Researcher: The target is a Fur family transcriptional regulator from Rhodospirillales.

Target sequence: MARTRAHNPRPFKREKHDHRRCVTTALDRAAKVCAAKGARLTAIRRQVLELVWQSHRPAGAYDILAALGRKRDYVAPPTVYRALEFLRAQGLVHRIESLNAFVGCERPGEPHCGQFLICRACGRAAEMADGRIEAAVRRGLAEAGFALERPTVEALGLCPDCQPPAEAGNA

Starting minibinder: MRVLATVEYDGKTYTADFTEAEPNKQSYADFDNGYWLEISWSADEGIVYIDLYDKKGELLKENAYPAEYFLQ

In silico complex, binder last:
């Protein structure tokens, strides 16, 4: 049988990676995704997506509104909520339900299980795509007779930067 | 659902007839000056948003109406 799709073994990015490239890549992909769907990535939608990607932490609507207010004369709160909902519907951001906050989607336009890792110490979040987790969820729910459309997994723990050294942790 | 959208902005009136608006989808109408309207029907909220953009995609005016205004 075909093996499960390979997972990303390092979902948390290194501290010194180039954030500008990540944001630029995400915006370029977003433009392509929207164009392919006949949707328009308006200026405000692009700015909201940029702000979601500029943070290593899930971004709440209030934080985004505040950041836009520093760049624009006035942005009404519903405008931000609508931009986030548009981006979510296009698969460009994910909502972290337990935090009521948003992160950028690492793989827009690709089907995948929403698997989110949340560090309780620094607040960073990362998206993981592990076929073994997805298969286990699908298998268990199929046994219950549930017609699963899209699973979401949120895991709380510590990112590698917030863990004690492995030897200390094992003692 | 049919939405006859009218937006007034900066002394001009922008009107478009969206004959087949669908829930949770966007529909677009473009005008000769490069401005355009987007309608979005949020089925969960029961609201139709009617928004005007300039040719660079900047939001000029946003409006929200109960969807029931357009169901007759």
């Amino acid at each position: 049988m075909a093996r499960t799709r390979a997972h990303n073994p390092r979902p948390f990015k290194r501290e010194k990676h180039d954030h500008r490239r990540c944001v630029t890549t995400a915006l370029d992909r977003a433009a392509k995704v929207c164009a392919a769907k006949g949707a328009r990535l308006t200026a405000i939608r692009r700015q909201v997506l940029e702000l979601v990607w500029q943070s290593h932490r899930p971004a709440g609507a209030y934080d985004i509104l505040a950041a836009l207010g520093r760049k624009r004369d006035y942005v009404a709160p519903p405008t931000v909520y609508r931009a986030l909902e548009f981006l979510r519907a296009q698969g460009l951001v994910h909502r972290i339900e337990s935090l009521n906050a948003f992160v950028g989607c690492e793989r827009p336009g690709e089907p995948h299980c929403g698997q989110f890792l949340i560090c309780r110490a620094c607040g960073r979040a990362a998206e993981m795509a592990d076929g073994r987790i997805e298969a286990a969820v699908r298998r268990g729910l199929a046994e219950a007779g549930f017609a699963l459309e899209r699973p979401t997994v949120e895991a709380l723990g510590l990112c590698p930067d917030c863990q004690p050294p492995a030897e200390a942790g094992n003692a | 659902m049919r939405v006859l959208a009218t937006v007034e902005y900066d002394g001009k009136t922008y009107t478009a007839d969206f004959t087949e608006a669908e829930p949770n989808k966007q529909s677009y109408a473009d005008f000769d000056n490069g401005y355009w309207l987007e309608i979005s029907w949020s089925a969960d909220e029961g609201i139709v948003y009617i928004d005007l953009y300039d040719k660079k995609g900047e939001l000029l005016k946003e409006n929200a109406y109960p969807a029931e205004y357009f169901l007759q």

Modeller: All the structures and binding effects we discuss are computed predictions, not laboratory measurements.

Researcher: What happens with E to R at position 38 and E to N at position 62, in the binder's strands 4 and 6?

Modeller: They are predicted to diminish binding sharply, so the starting design remains the parent. Its E38 forms a salt bridge with target R45, while E62 pairs with target R82 and hydrogen-bonds to target T79. The variant has no reliable bound model, plausibly because it loses both negative charges and sets arginine against arginine.

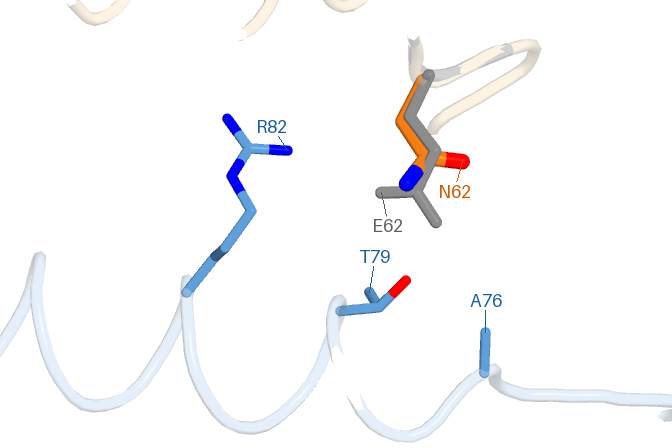
E to N at position 62 on the parent's pose, with the old side chain gray, the new orange, and target A76, T79 and R82 blue. In every panel, a dashed line is a polar contact in that particular model; the discussion ignores those that don't recur across predictions.

Researcher: And W to Q at position 36 with Y to Q at position 49, in strands 4 and 5?

Modeller: Predicted binding is greatly diminished. The parent's W36 rests against target R40 and T42, and its Y49 against target R82. Glutamine lacks the broad aromatic face that suits arginine, which may be why no convincing complex emerges.

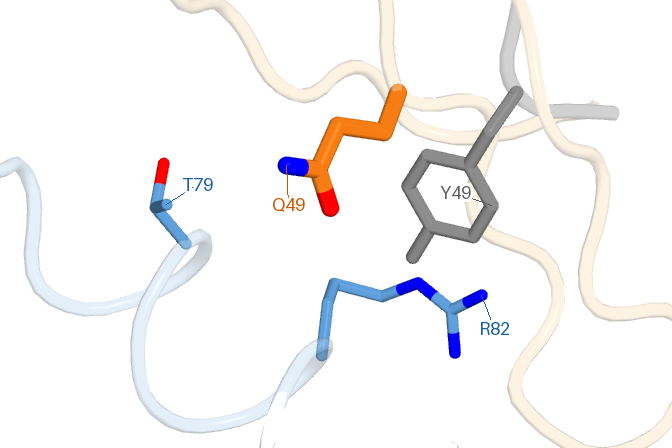
Y to Q at position 49, with target T79 and R82.

Researcher: What about Y to K at position 28, in strand 3, and L to M at loop position 59?

Modeller: This pair is expected to diminish binding severely. Binder Y28 lies against target A39 and R40 and hydrogen-bonds to the latter's backbone, whereas binder L59 only grazes target T79. The new contacts are uncertain, but lysine probably fits poorly beside an arginine.

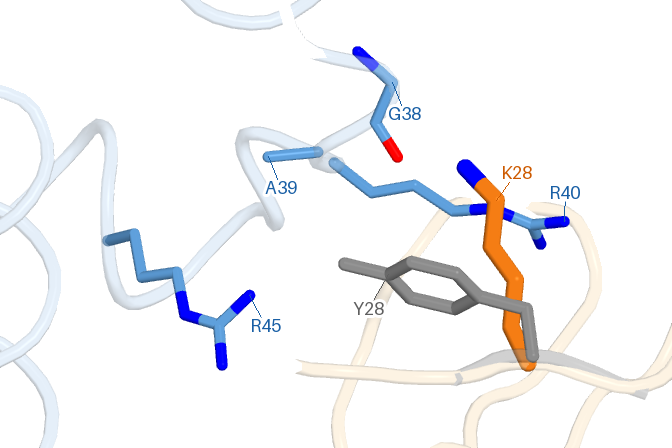
Y to K at position 28 on the parent's pose, with target G38, A39, R40 and R45.

Researcher: How does E to Q at position 38 fare alongside G to K at loop position 57?

Modeller: Modelled binding diminishes steeply, and the variant cannot be placed reliably. Glutamine cannot keep the salt bridge to target R45, and lysine may disturb the loop where binder G57 makes a backbone-to-backbone hydrogen bond with target A43. Either could be responsible.

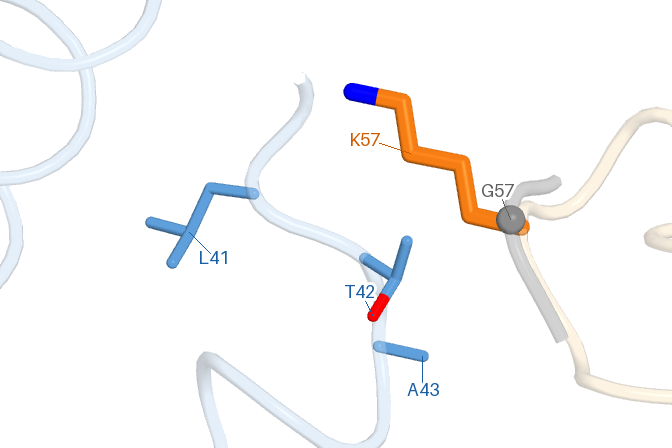
G to K at position 57 on the parent's pose, with target L41, T42 and A43.

Researcher: Take Q to L at position 26, in strand 3, with E to A at position 38.

Modeller: They are predicted to diminish binding greatly. Binder Q26 sits against target F86, and whether leucine would do so is unclear. Alanine cannot pair with target R45, a likely cost.

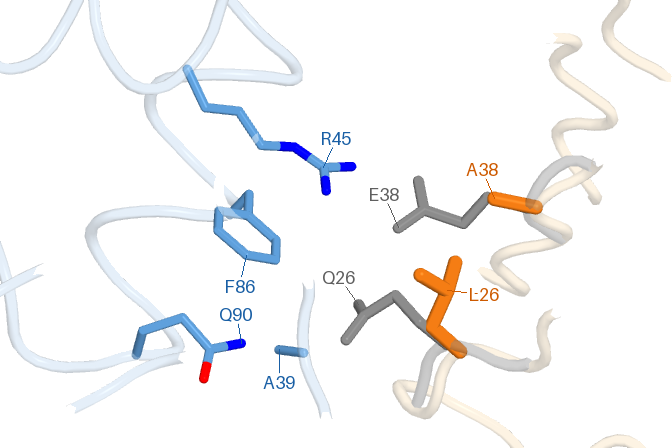
Q to L at position 26 and E to A at position 38 on the parent's pose, with target A39, R45, F86 and Q90.

Researcher: What of D to W at position 30 and D to K at position 51, in strands 3 and 5?

Modeller: Computed binding is heavily diminished, with no trustworthy pose. The parent's D30 and D51 form salt bridges with target R40 and R82, respectively. Neither replacement can do that, and lysine may add repulsion.

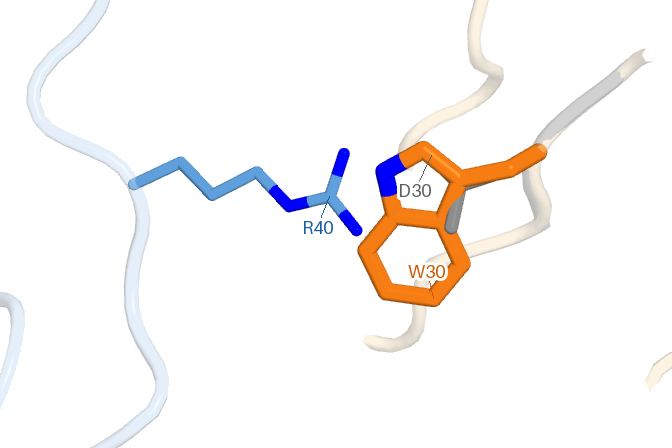
D to W at position 30 on the parent's pose, with target R40.

Researcher: And W to F at position 36 with L to I at position 37, both in strand 4?

Modeller: These are predicted to boost binding, and the variant becomes the parent. Binder F36 keeps tryptophan's packing against target R40 but loses that against T42. Neither leucine nor isoleucine at 37 makes steady target contact. The smaller ring may fit better, or beta-branched isoleucine may steady the strand; their effects cannot be separated.

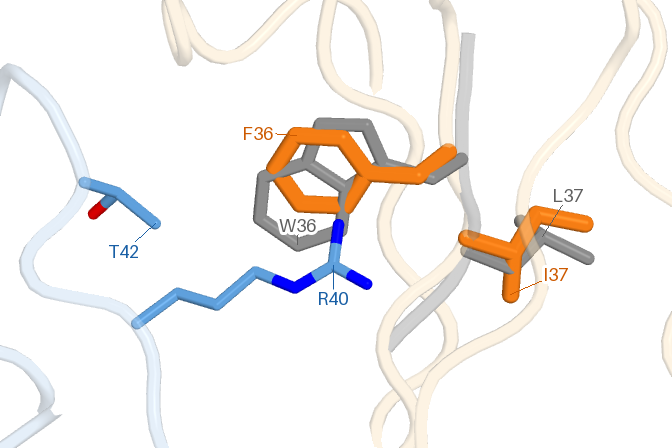
W to F at position 36 and L to I at position 37, with target R40 and T42.

Researcher: What follows from Y to F at position 28 and L to W at position 59?

Modeller: Against the new parent, predicted binding diminishes sharply, leaving the contacts unresolved. Phenylalanine lacks the hydroxyl that probably bonds to the backbone of target R40, though bulky tryptophan near target T79 could also interfere.

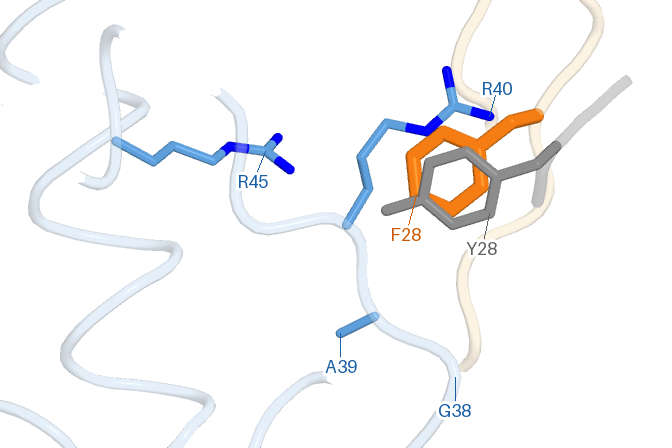
Y to F at position 28, with target G38, A39, R40 and R45.

Researcher: How about D to E at position 30 with L to V at position 59?

Modeller: The pair is expected to diminish binding greatly, and yields no dependable complex. Glutamate keeps the charge, but its extra carbon may misalign the salt bridge to target R40. Valine, replacing a leucine that brushes target T79, may contribute.

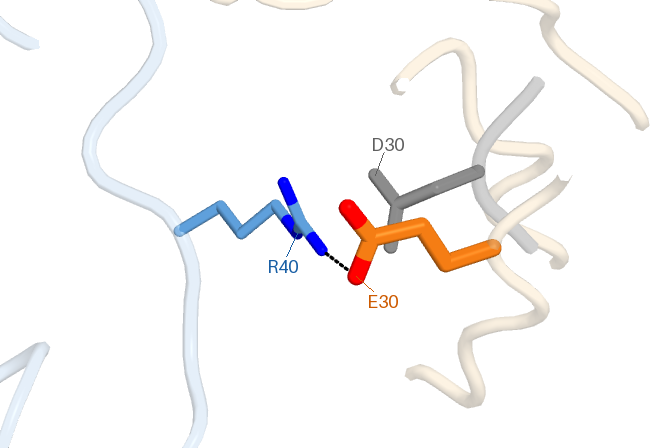
D to E at position 30, with target R40.

Researcher: And Y to F at position 28 with E to K at position 38?

Modeller: Binding is severely diminished in the prediction, with no clear docking position. The hydroxyl near target R40 disappears and a positive charge replaces the partner of target R45, so both substitutions are suspect.

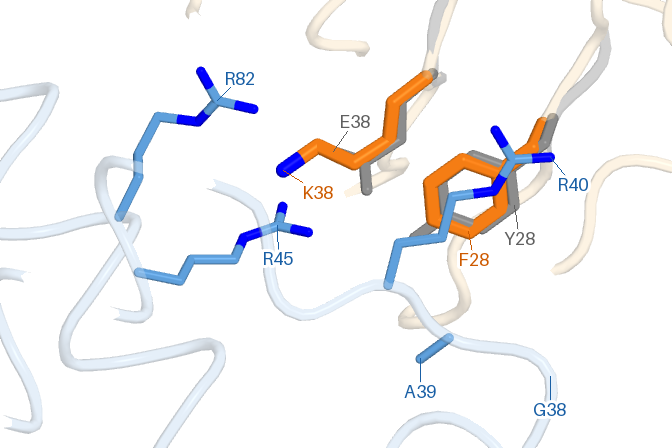
Y to F at position 28 and E to K at position 38 on the parent's pose, with target G38, A39, R40, R45 and R82.

Researcher: What if D to E at position 30 comes with K to I at loop position 56?

Modeller: Predicted binding again diminishes steeply, and the pose is uncertain. Binder K56 only skims target A43. Since both glutamate variants fare badly, I suspect target R40 needs the shorter aspartate here, although neither isolates that substitution.

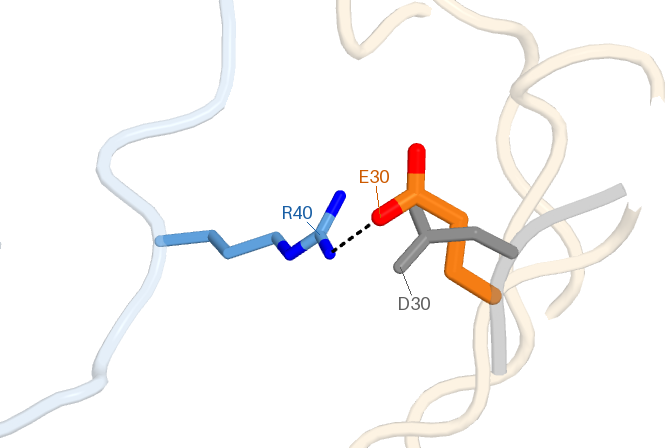
D to E at position 30, with target R40.

Researcher: Consider T to E at position 6, in strand 1, and A to V at loop position 67.

Modeller: They are predicted to diminish binding. Neither position steadily touches the target, before or after. Elsewhere, binder Q26 gains a hydrogen bond to target Q90 and binder E58 loses its packing against target A43, suggesting an indirect effect.

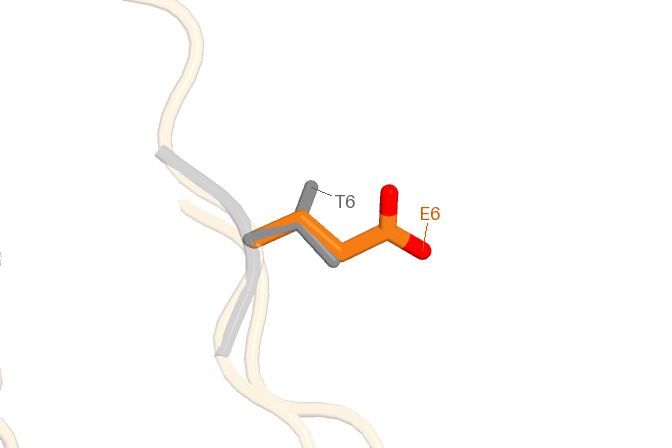
T to E at position 6, with the parent laid onto the variant's pose and no target residue close enough to draw.

Researcher: What about T to K at position 15, in strand 2, and T to K at loop position 19?

Modeller: Predicted binding is essentially unchanged, so the parent stays. Neither the threonines nor the lysines make lasting target contact, which may explain why added positive charge is tolerated here.

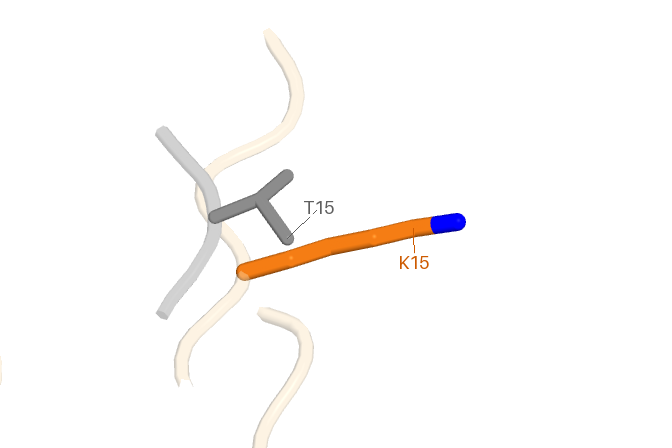
T to K at position 15, with no target residue close enough to draw.

Researcher: And Y to Q at position 28 with D to E at position 51?

Modeller: Modelled binding is greatly diminished, and no reliable arrangement emerges. Glutamine removes the ring lying against target A39 and R40, while the longer acid may meet target R82 at a poorer angle.

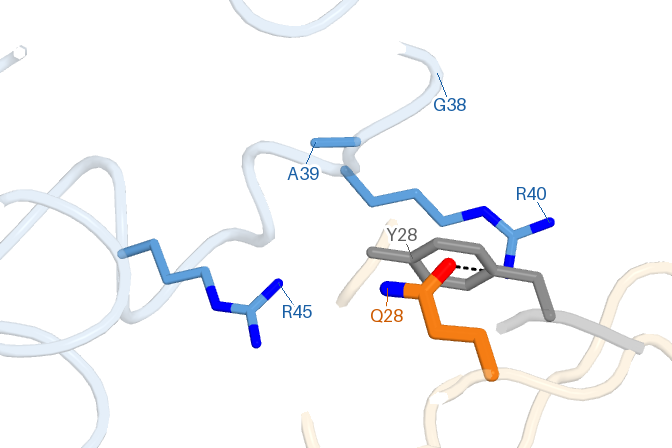
Y to Q at position 28, with target G38, A39, R40 and R45.

Researcher: How does Q to L at position 26 do with E to Y at position 38?

Modeller: Together they are predicted to diminish binding sharply, with the new contacts unknown. Tyrosine cannot replace the salt bridge to target R45. Every variant lacking binder E38 fares badly, suggesting its charge matters, though the change beside target F86 may also hurt.

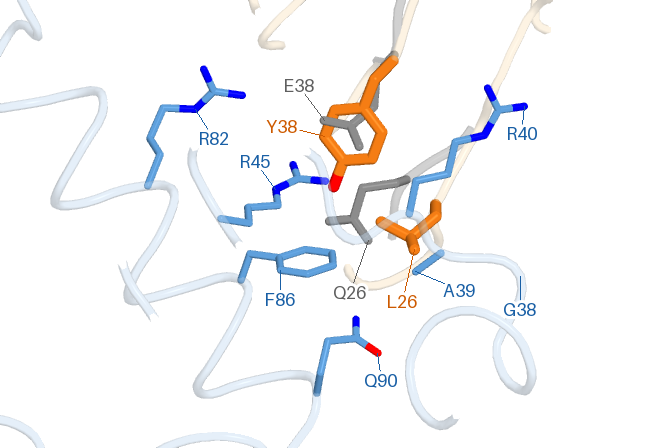
Q to L at position 26 and E to Y at position 38 on the parent's pose, with target G38, A39, R40, R45, R82, F86 and Q90.

Researcher: What comes of Y to D at position 28 and Y to Q at position 53, in strand 5?

Modeller: Computed binding diminishes severely, without a credible pose. The binder loses one ring against target A39 and R40 and another against target T42. An extra acid near the arginine apparently cannot compensate.

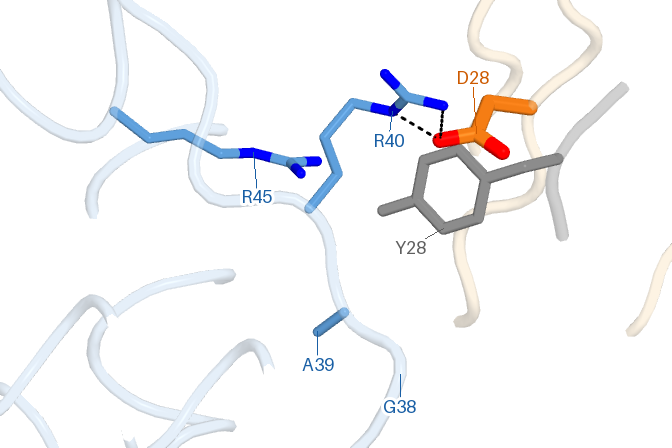
Y to D at position 28, with target G38, A39, R40 and R45.

Researcher: And T to N at position 19 with N to L at position 63, in strand 6?

Modeller: Expected binding stays about level, and the parent is kept. Both positions lack steady target contacts in either design, so the interface probably changes little.

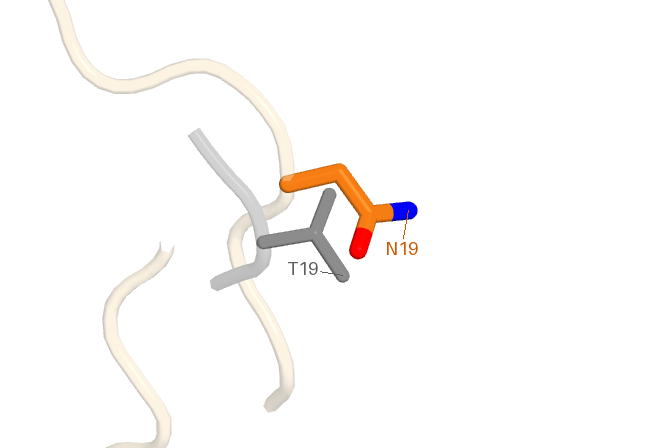
T to N at position 19, with no target residue close enough to draw.

Researcher: What about Y to W at position 14, in strand 2, and G to D at position 57?

Modeller: The pair is predicted to boost binding, and both are carried forward. Binder D57 retains glycine's backbone hydrogen bond to target A43 and adds packing against target T42. That added contact may help, but an indirect contribution from position 14 is possible, although neither ring there steadily touches the target.

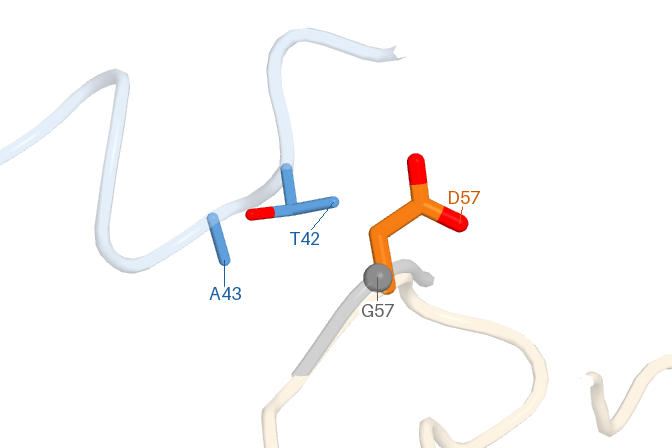
G to D at position 57, with target T42 and A43.

Researcher: Which design is best overall?

Modeller: That last variant, whose W14, F36, I37 and D57 together are predicted to boost binding greatly over the start, with a confidently modelled interface.

Final sequence: MRVLATVEYDGKTWTADFTEAEPNKQSYADFDNGYFIEISWSADEGIVYIDLYDKKDELLKENAYPAEYFLQ

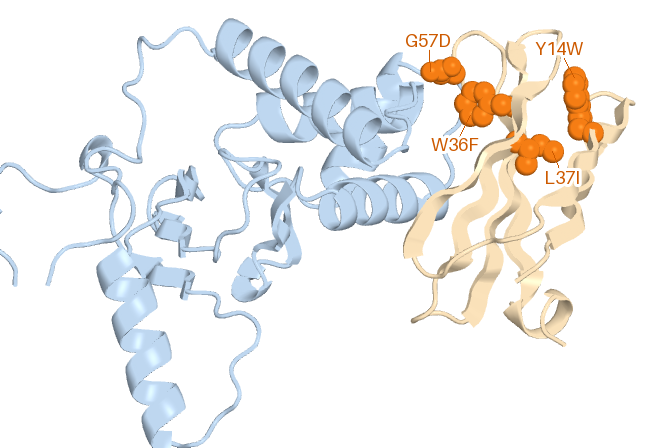
The whole final complex, with the target pale blue, the binder pale orange and side chains that differ from the start as orange spheres.

Researcher: What does this target want from a binder?

Modeller: The predictions favor a sheet that meets the target's arginines with acids and aromatic rings. Target R40 takes binder D30, Y28 and F36; target R82 takes binder D51, E62 and Y49. Binder E38 pairs with target R45, and E58, in a loop, with target R72. Around them, binder Q26 rests on target F86, binder Y53 and D57 lie against target T42, and D57's backbone bonds to target A43.

Since substitutions come in pairs, individual preferences are inferences. The predictions favor keeping tyrosine at 28, glutamate at 38, short acids at 30 and 51, and a ring at 36. They argue against putting positive charges on this face, stripping its rings, or assuming that a similar side chain will serve equally well.